# Editing a nanobody against a Leptocylindrus protein

The target is a cytosolic fatty-acid binding proteins domain-containing protein from Leptocylindrus, possibly a single domain of it.

Target sequence: MTIEPTSSGAEASAGAEPRTCLNGVWKLDKTRGEPSMRGYLEVMGVDGLAIEAHEKGERDVDTLHHILLTGDTYRVKKTSRVNNLQEEFALGKETLTTLADGNRQKKTLVESENNTTVRICTHMPTVNGAAEVTDVKTLVHEDNGRVCMHQELIIKNLNNGKTKVTRRWFTPSSLTPEISFQNQDAGVLSI

Starting nanobody, numbered sequentially along the chain: EVQLLESGGGLVQPGGSLRLSCAASGRTSSNIVMGWFRQAPGKGREFVATIFFSFDAAYYGDSVKGRFTISRDNSKNTAYLQMNSLRAEDTAVYYCAADLEFNPWFANDRAYHYWGQGTQVTVSS

All structures here are computed, and each edit's effect is inferred from those predictions rather than measured.

## 1. S54H

Problem: Binder S54, in CDR2, only grazes target R81. What does S54H do?

Solution: It is predicted to weaken binding sharply, leaving no reliable pose, so the starting design remains the parent sequence. The site may lack room for a histidine ring.

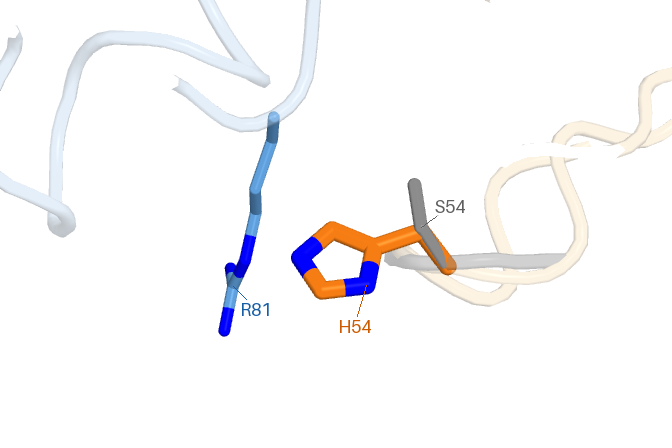
S54H on the parent's pose near target R81, with the old side chain gray, the new one orange and target residues blue. Only one of the repeated predictions is pictured each time, with dashes for its possible hydrogen bonds; some don't hold up in repeat predictions, and the text doesn't count them.

## 2. W105F+F106W

Problem: In CDR3, W105 lies against target M44, V46, T126, V127 and V188, and F106 against L49 and A50. Can the rings trade places?

Solution: The calculation strongly disfavors the swap, which is dropped. No dependable complex emerges. Overall composition is unchanged, suggesting that ring size matters at one or both sites.

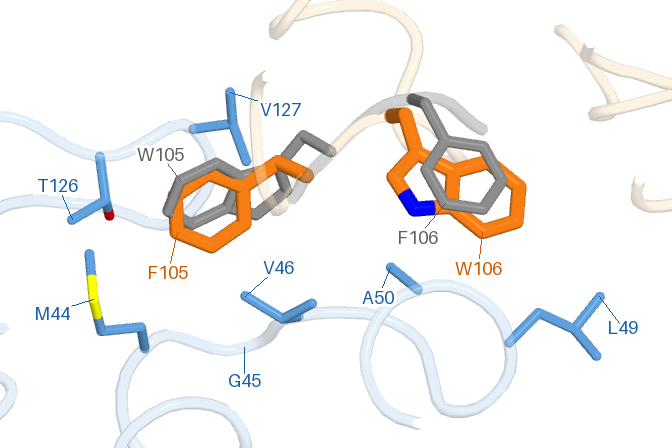
W105F+F106W with target M44, V46, L49, A50, T126 and V127.

## 3. Y59D+R110S

Problem: Y59, in CDR2, rests on target L49 and A53, while R110, in CDR3, hydrogen-bonds to the backbone of target V127. How do aspartate and serine fare?

Solution: The pair is predicted to be highly deleterious and is discarded. Its placement is uncertain. A charge beside nonpolar residues could be costly, as could losing the hydrogen bond.

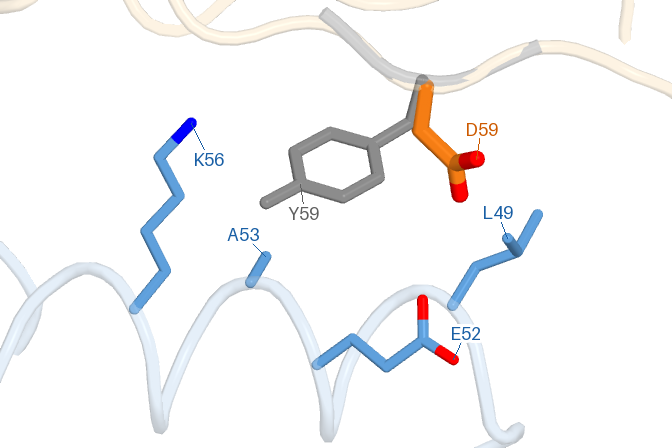
Y59D on the parent's pose, with target L49, E52, A53 and K56.

## 4. A111G

Problem: A111, in CDR3, makes only glancing contact with target V127. What follows from removing its methyl group?

Solution: Predicted binding falls steeply, with no trustworthy pose, and alanine stays. So faint a contact does not explain this; glycine may make the loop too flexible.

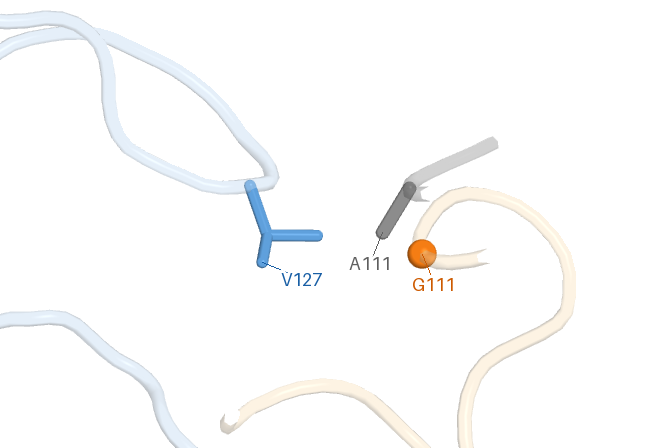
A111G near target V127.

## 5. F55S+Y59H

Problem: F55, in CDR2, covers target K56, G57, R81 and V82, and Y59 meets L49 and A53. What happens with smaller, polar side chains?

Solution: This candidate is predicted to diminish binding greatly and is set aside. It docks without confidence. Lost nonpolar surface is a plausible cause, though either edit could be responsible.

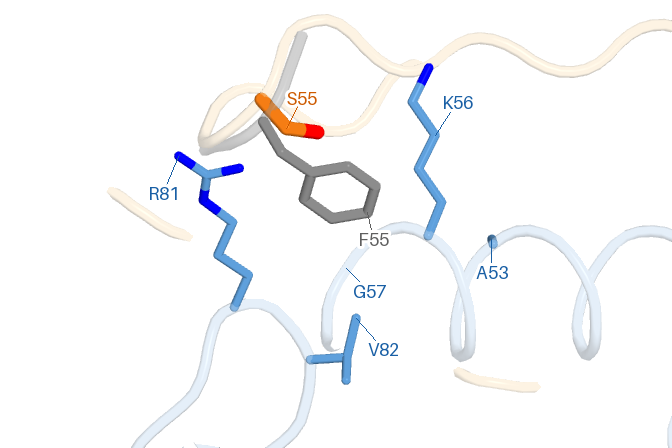
F55S on the parent's pose, with target A53, K56, G57, R81 and V82.

## 6. Y59I+H113L

Problem: Y59 contacts target L49 and A53. H113, in CDR3, touches target A100 and hydrogen-bonds to its backbone. Do aliphatic side chains suit these sites?

Solution: Together they are heavily disfavored by the calculation, and neither is kept. The binding mode is unresolved. Isoleucine lacks a flat face and leucine's side chain cannot hydrogen-bond; either might matter.

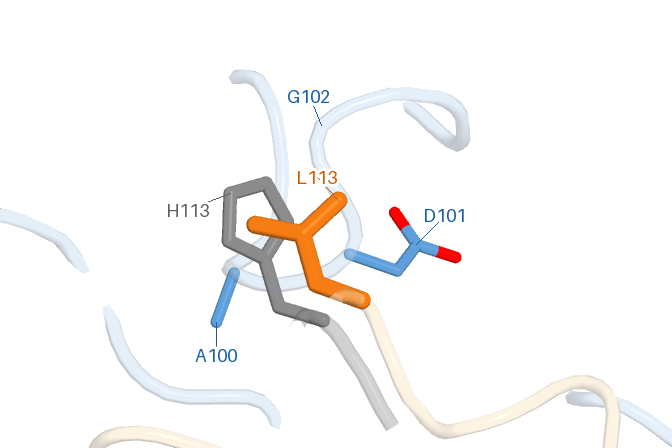
H113L with target A100, D101 and G102.

## 7. P104L

Problem: P104, in CDR3, sits against target V46 and L189. What does leucine do here?

Solution: P104L is predicted to strengthen binding and joins the parent sequence. Leucine keeps V46 and trades L189 for target L41 and H54. Binder Y59 gains target E52, while W105 loses M44 and T126, and H113 loses its hydrogen bond. A branched nonpolar side chain may fit better, or removing proline may let the loop settle.

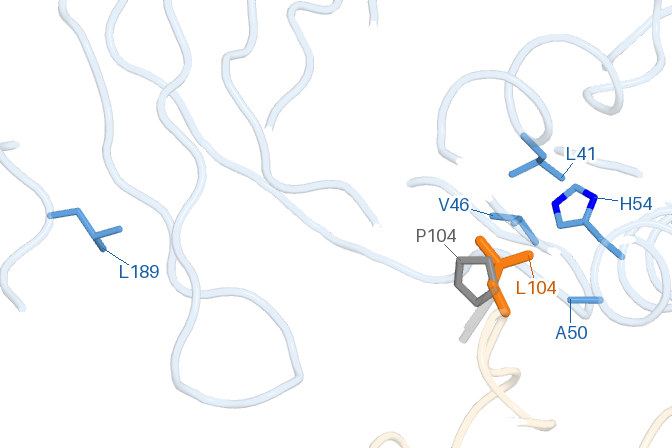
P104L with target L41, V46, A50, H54 and L189.

## 8. F55M

Problem: F55 now touches target A53, K56, G57, R81 and V82. Can methionine take its place?

Solution: The edit is predicted to be deleterious, so phenylalanine stays. Methionine holds only R81 and V82. Binder Y59 loses target E52, although W105 and H113 pack against M44 and A100, respectively. A broad ring probably bridges the target's helix and neighboring loop better than a slender chain.

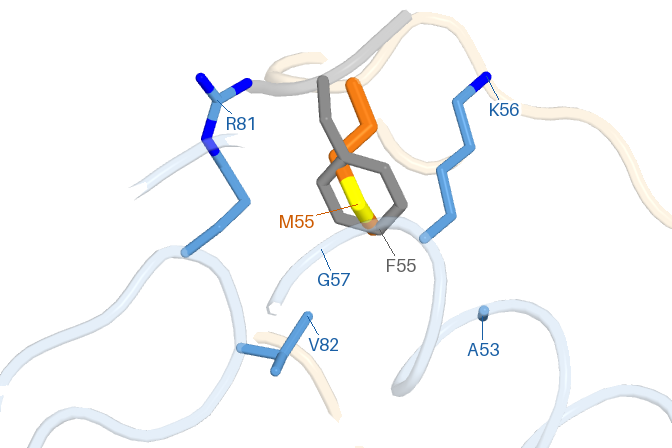
F55M with target A53, K56, G57, R81 and V82.

## 9. S54N+Y59W

Problem: S54 brushes target R81, and Y59 lies along L49, E52 and A53. What if both grow?

Solution: Binding is predicted to weaken markedly, and the parent sequence stands. No convincing pose is found. Crowding at 54 would agree with S54H, but tryptophan could also be too bulky.

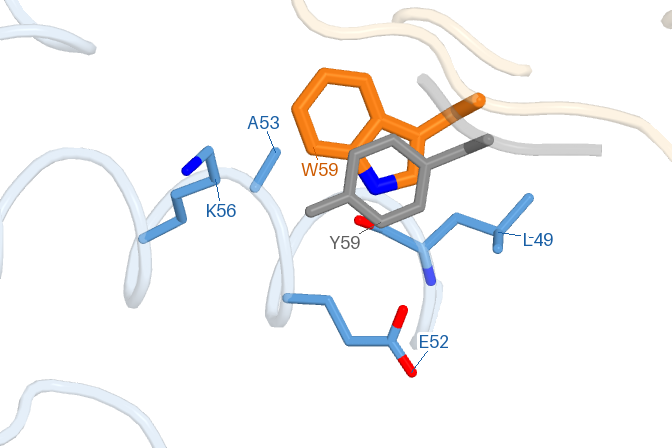
Y59W with target L49, E52, A53 and K56.

## 10. A107L+R110K

Problem: In the present parent sequence, neither A107 nor R110 of CDR3 touches the target consistently. What do leucine and lysine bring?

Solution: The pair is predicted to boost binding, and both edits are carried forward. L107 reaches target D47 and L49, K110 makes no lasting contact, and binder S54 settles against target R81. The added nonpolar packing is the likelier cause, though neither edit is tested alone.

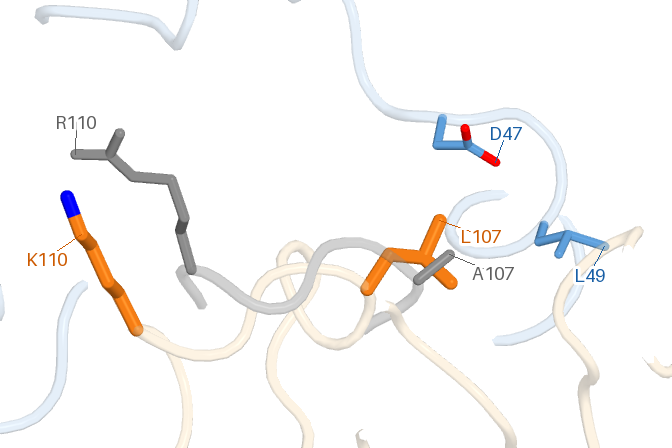
A107L+R110K with target D47 and L49.

## 11. Y59F+L104V

Problem: Y59 currently touches target L49 and A53, and L104 touches L41, V46 and H54. What comes of trimming both?

Solution: The calculation favors this candidate, which becomes the parent sequence. F59 adds target E52, V104 retains only V46, and binder W105 gains target G45. Leucine's longer reach thus appears dispensable. Phenylalanine may suit its largely nonpolar patch better, but the credit cannot be divided.

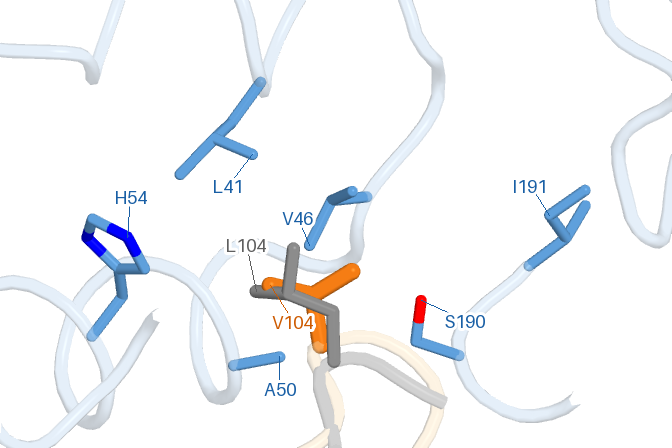
L104V with target L41, V46, A50, H54, S190 and I191.

## 12. F55V+F59R

Problem: F55 rests on target K56, G57 and R81, and F59 on L49, E52 and A53. How do valine and arginine compare?

Solution: They are predicted to diminish binding severely and are not retained. The pose shifts: V55 touches target A53 and K56, while binder R59 touches L49 and forms a salt bridge with D47. Binder F52, F102 and F106 gain target L49, A50 and D47, respectively, but E101 loses its hydrogen bond to N84, W105 leaves G45 and F106 leaves A53. The new contacts apparently cannot make up for the lost rings.

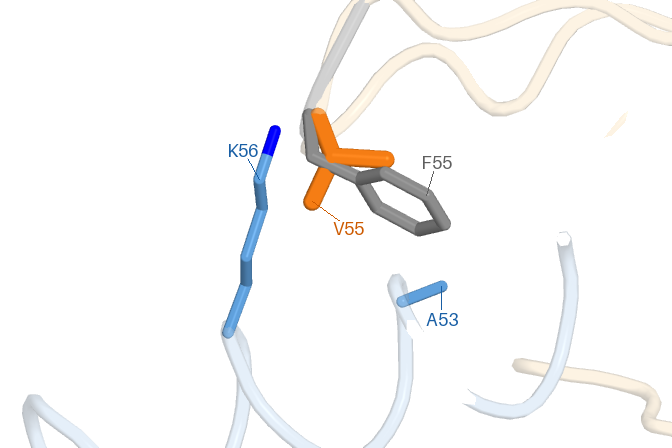
F55V with target A53 and K56, the old binder laid onto the new pose.

## 13. E101T+N108Y

Problem: In CDR3, E101 touches and hydrogen-bonds to target N84, while N108 skims V127. What do threonine and tyrosine change?

Solution: The pair is predicted to be neutral, and the parent sequence is unchanged. T101 hardly reaches N84, whereas Y108 lies against V127. A loss and a gain may cancel, or both may be unimportant.

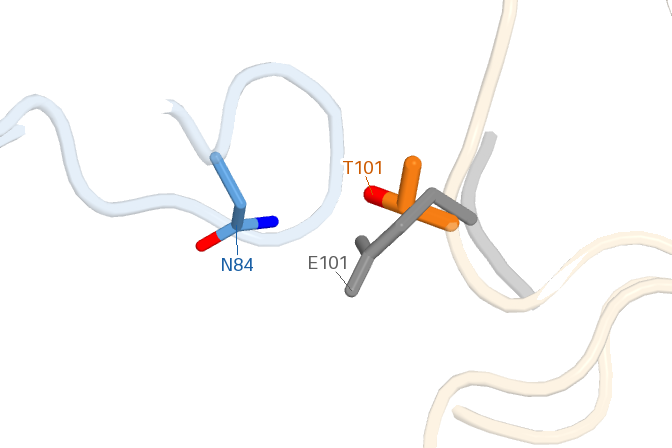
E101T beside target N84.

## 14. F52Y+F55R

Problem: F52, in CDR2, contacts target A53, and F55 contacts K56, G57 and R81. What is the effect of adding a hydroxyl and a positive charge?

Solution: Strongly disfavored by the calculation, this candidate is dropped. It has no well-defined pose. Target K56 and R81 may repel the arginine, or the hydroxyl may be buried without a partner.

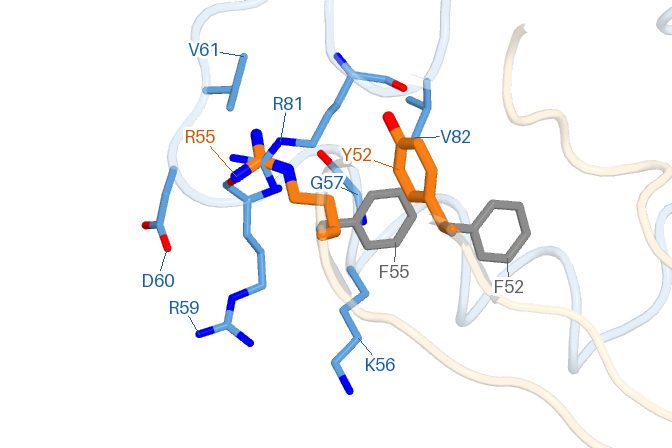
F52Y+F55R on the parent's pose, with target K56, G57, R59, D60, R81 and V82.

## 15. F102L

Problem: F102, in CDR3, nestles among target A53, H54 and V82. How does leucine perform there?

Solution: This lone edit is predicted to be severely deleterious, so F102 remains. The binder cannot be placed reliably. Since leucine is also hydrophobic, the ring's size and flatness probably matter, perhaps especially against H54.

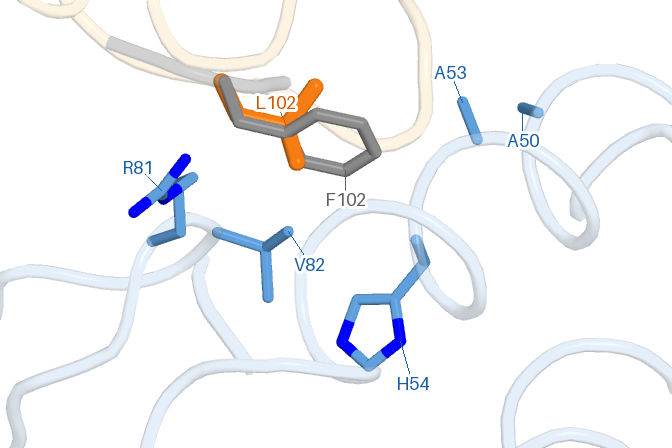
F102L with target A50, A53, H54, R81 and V82.

## 16. F52H+S54L

Problem: F52 meets target A53, and S54 lightly touches R81. What results from histidine and leucine?

Solution: A large drop in binding is predicted, with no settled pose, and both edits are discarded. Position 54 may again be crowded, or histidine may be too polar against A53.

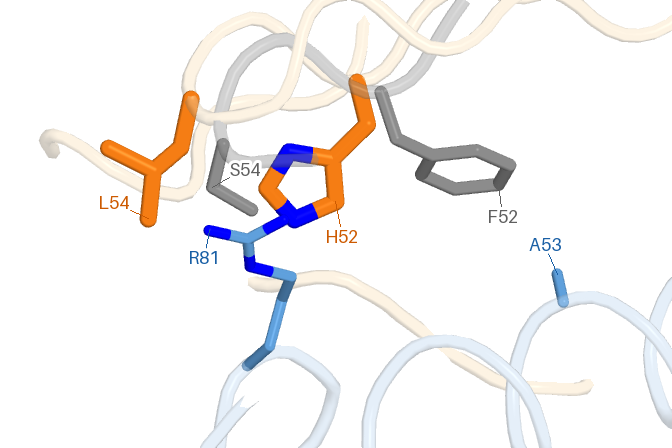
F52H+S54L with target A53 and R81.

## 17. A57L+N103I

Problem: A57, in CDR2, sits against target K56, and N103, in CDR3, just reaches L189. What does extra nonpolar bulk do?

Solution: It is predicted to weaken binding greatly, so the parent sequence stays. The complex is poorly defined, and the contacts offer little explanation. Leucine may crowd K56, or isoleucine may distort the loop.

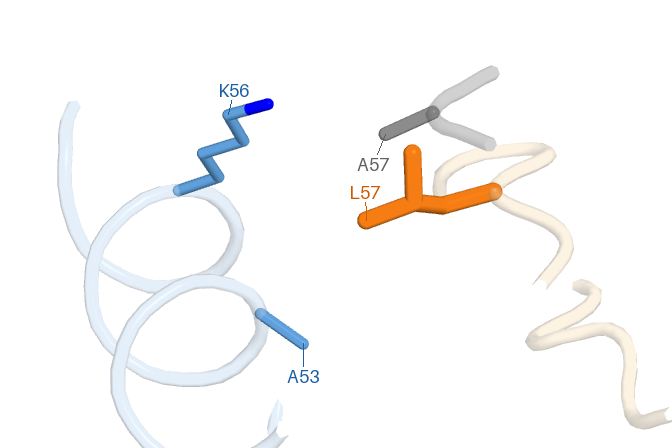
A57L with target A53 and K56.

## What this target wants

The best design is candidate 11, which differs from the start by Y59F+P104V+A107L+R110K. The calculation favors it over the start by a wide margin and models its interface confidently.

Final sequence: EVQLLESGGGLVQPGGSLRLSCAASGRTSSNIVMGWFRQAPGKGREFVATIFFSFDAAFYGDSVKGRFTISRDNSKNTAYLQMNSLRAEDTAVYYCAADLEFNVWFLNDKAYHYWGQGTQVTVSS

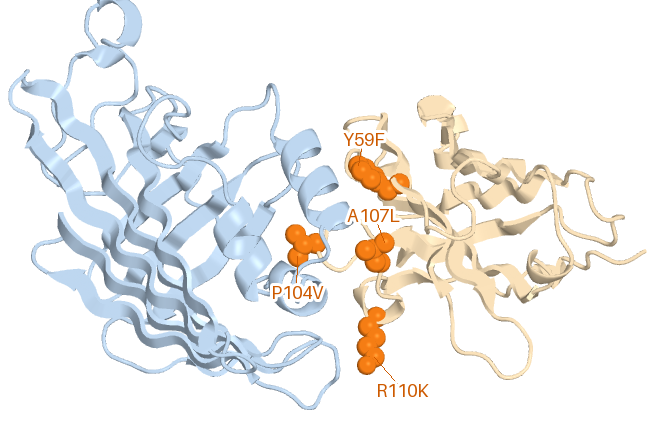
The final complex, with the target pale blue, the binder pale orange and side chains that differ from the start as orange spheres.

The predictions favor aromatic rings around the target helix running from L49 to G57. Binder F52, F59, F102 and F106 converge on target A53, while F55 spans K56, G57 and R81. Single edits support phenylalanine at 55 and 102; evidence for the other rings comes from paired edits.

Nearby, the predictions favor nonpolar CDR3 side chains: valine or leucine at 104 against target V46, tryptophan at 105 over M44, G45, V46 and V127, and leucine at 107 against D47 and L49. Binder E101 hydrogen-bonds to target N84, though a candidate lacking that bond fares about as well. The starting hydrogen bonds from binder positions 110 and 113 appear dispensable.

The calculations argue against enlarging binder S54, putting glycine at 111, or replacing the interface rings with smaller or charged side chains. Even a position that hardly touches the target can be sensitive to an edit.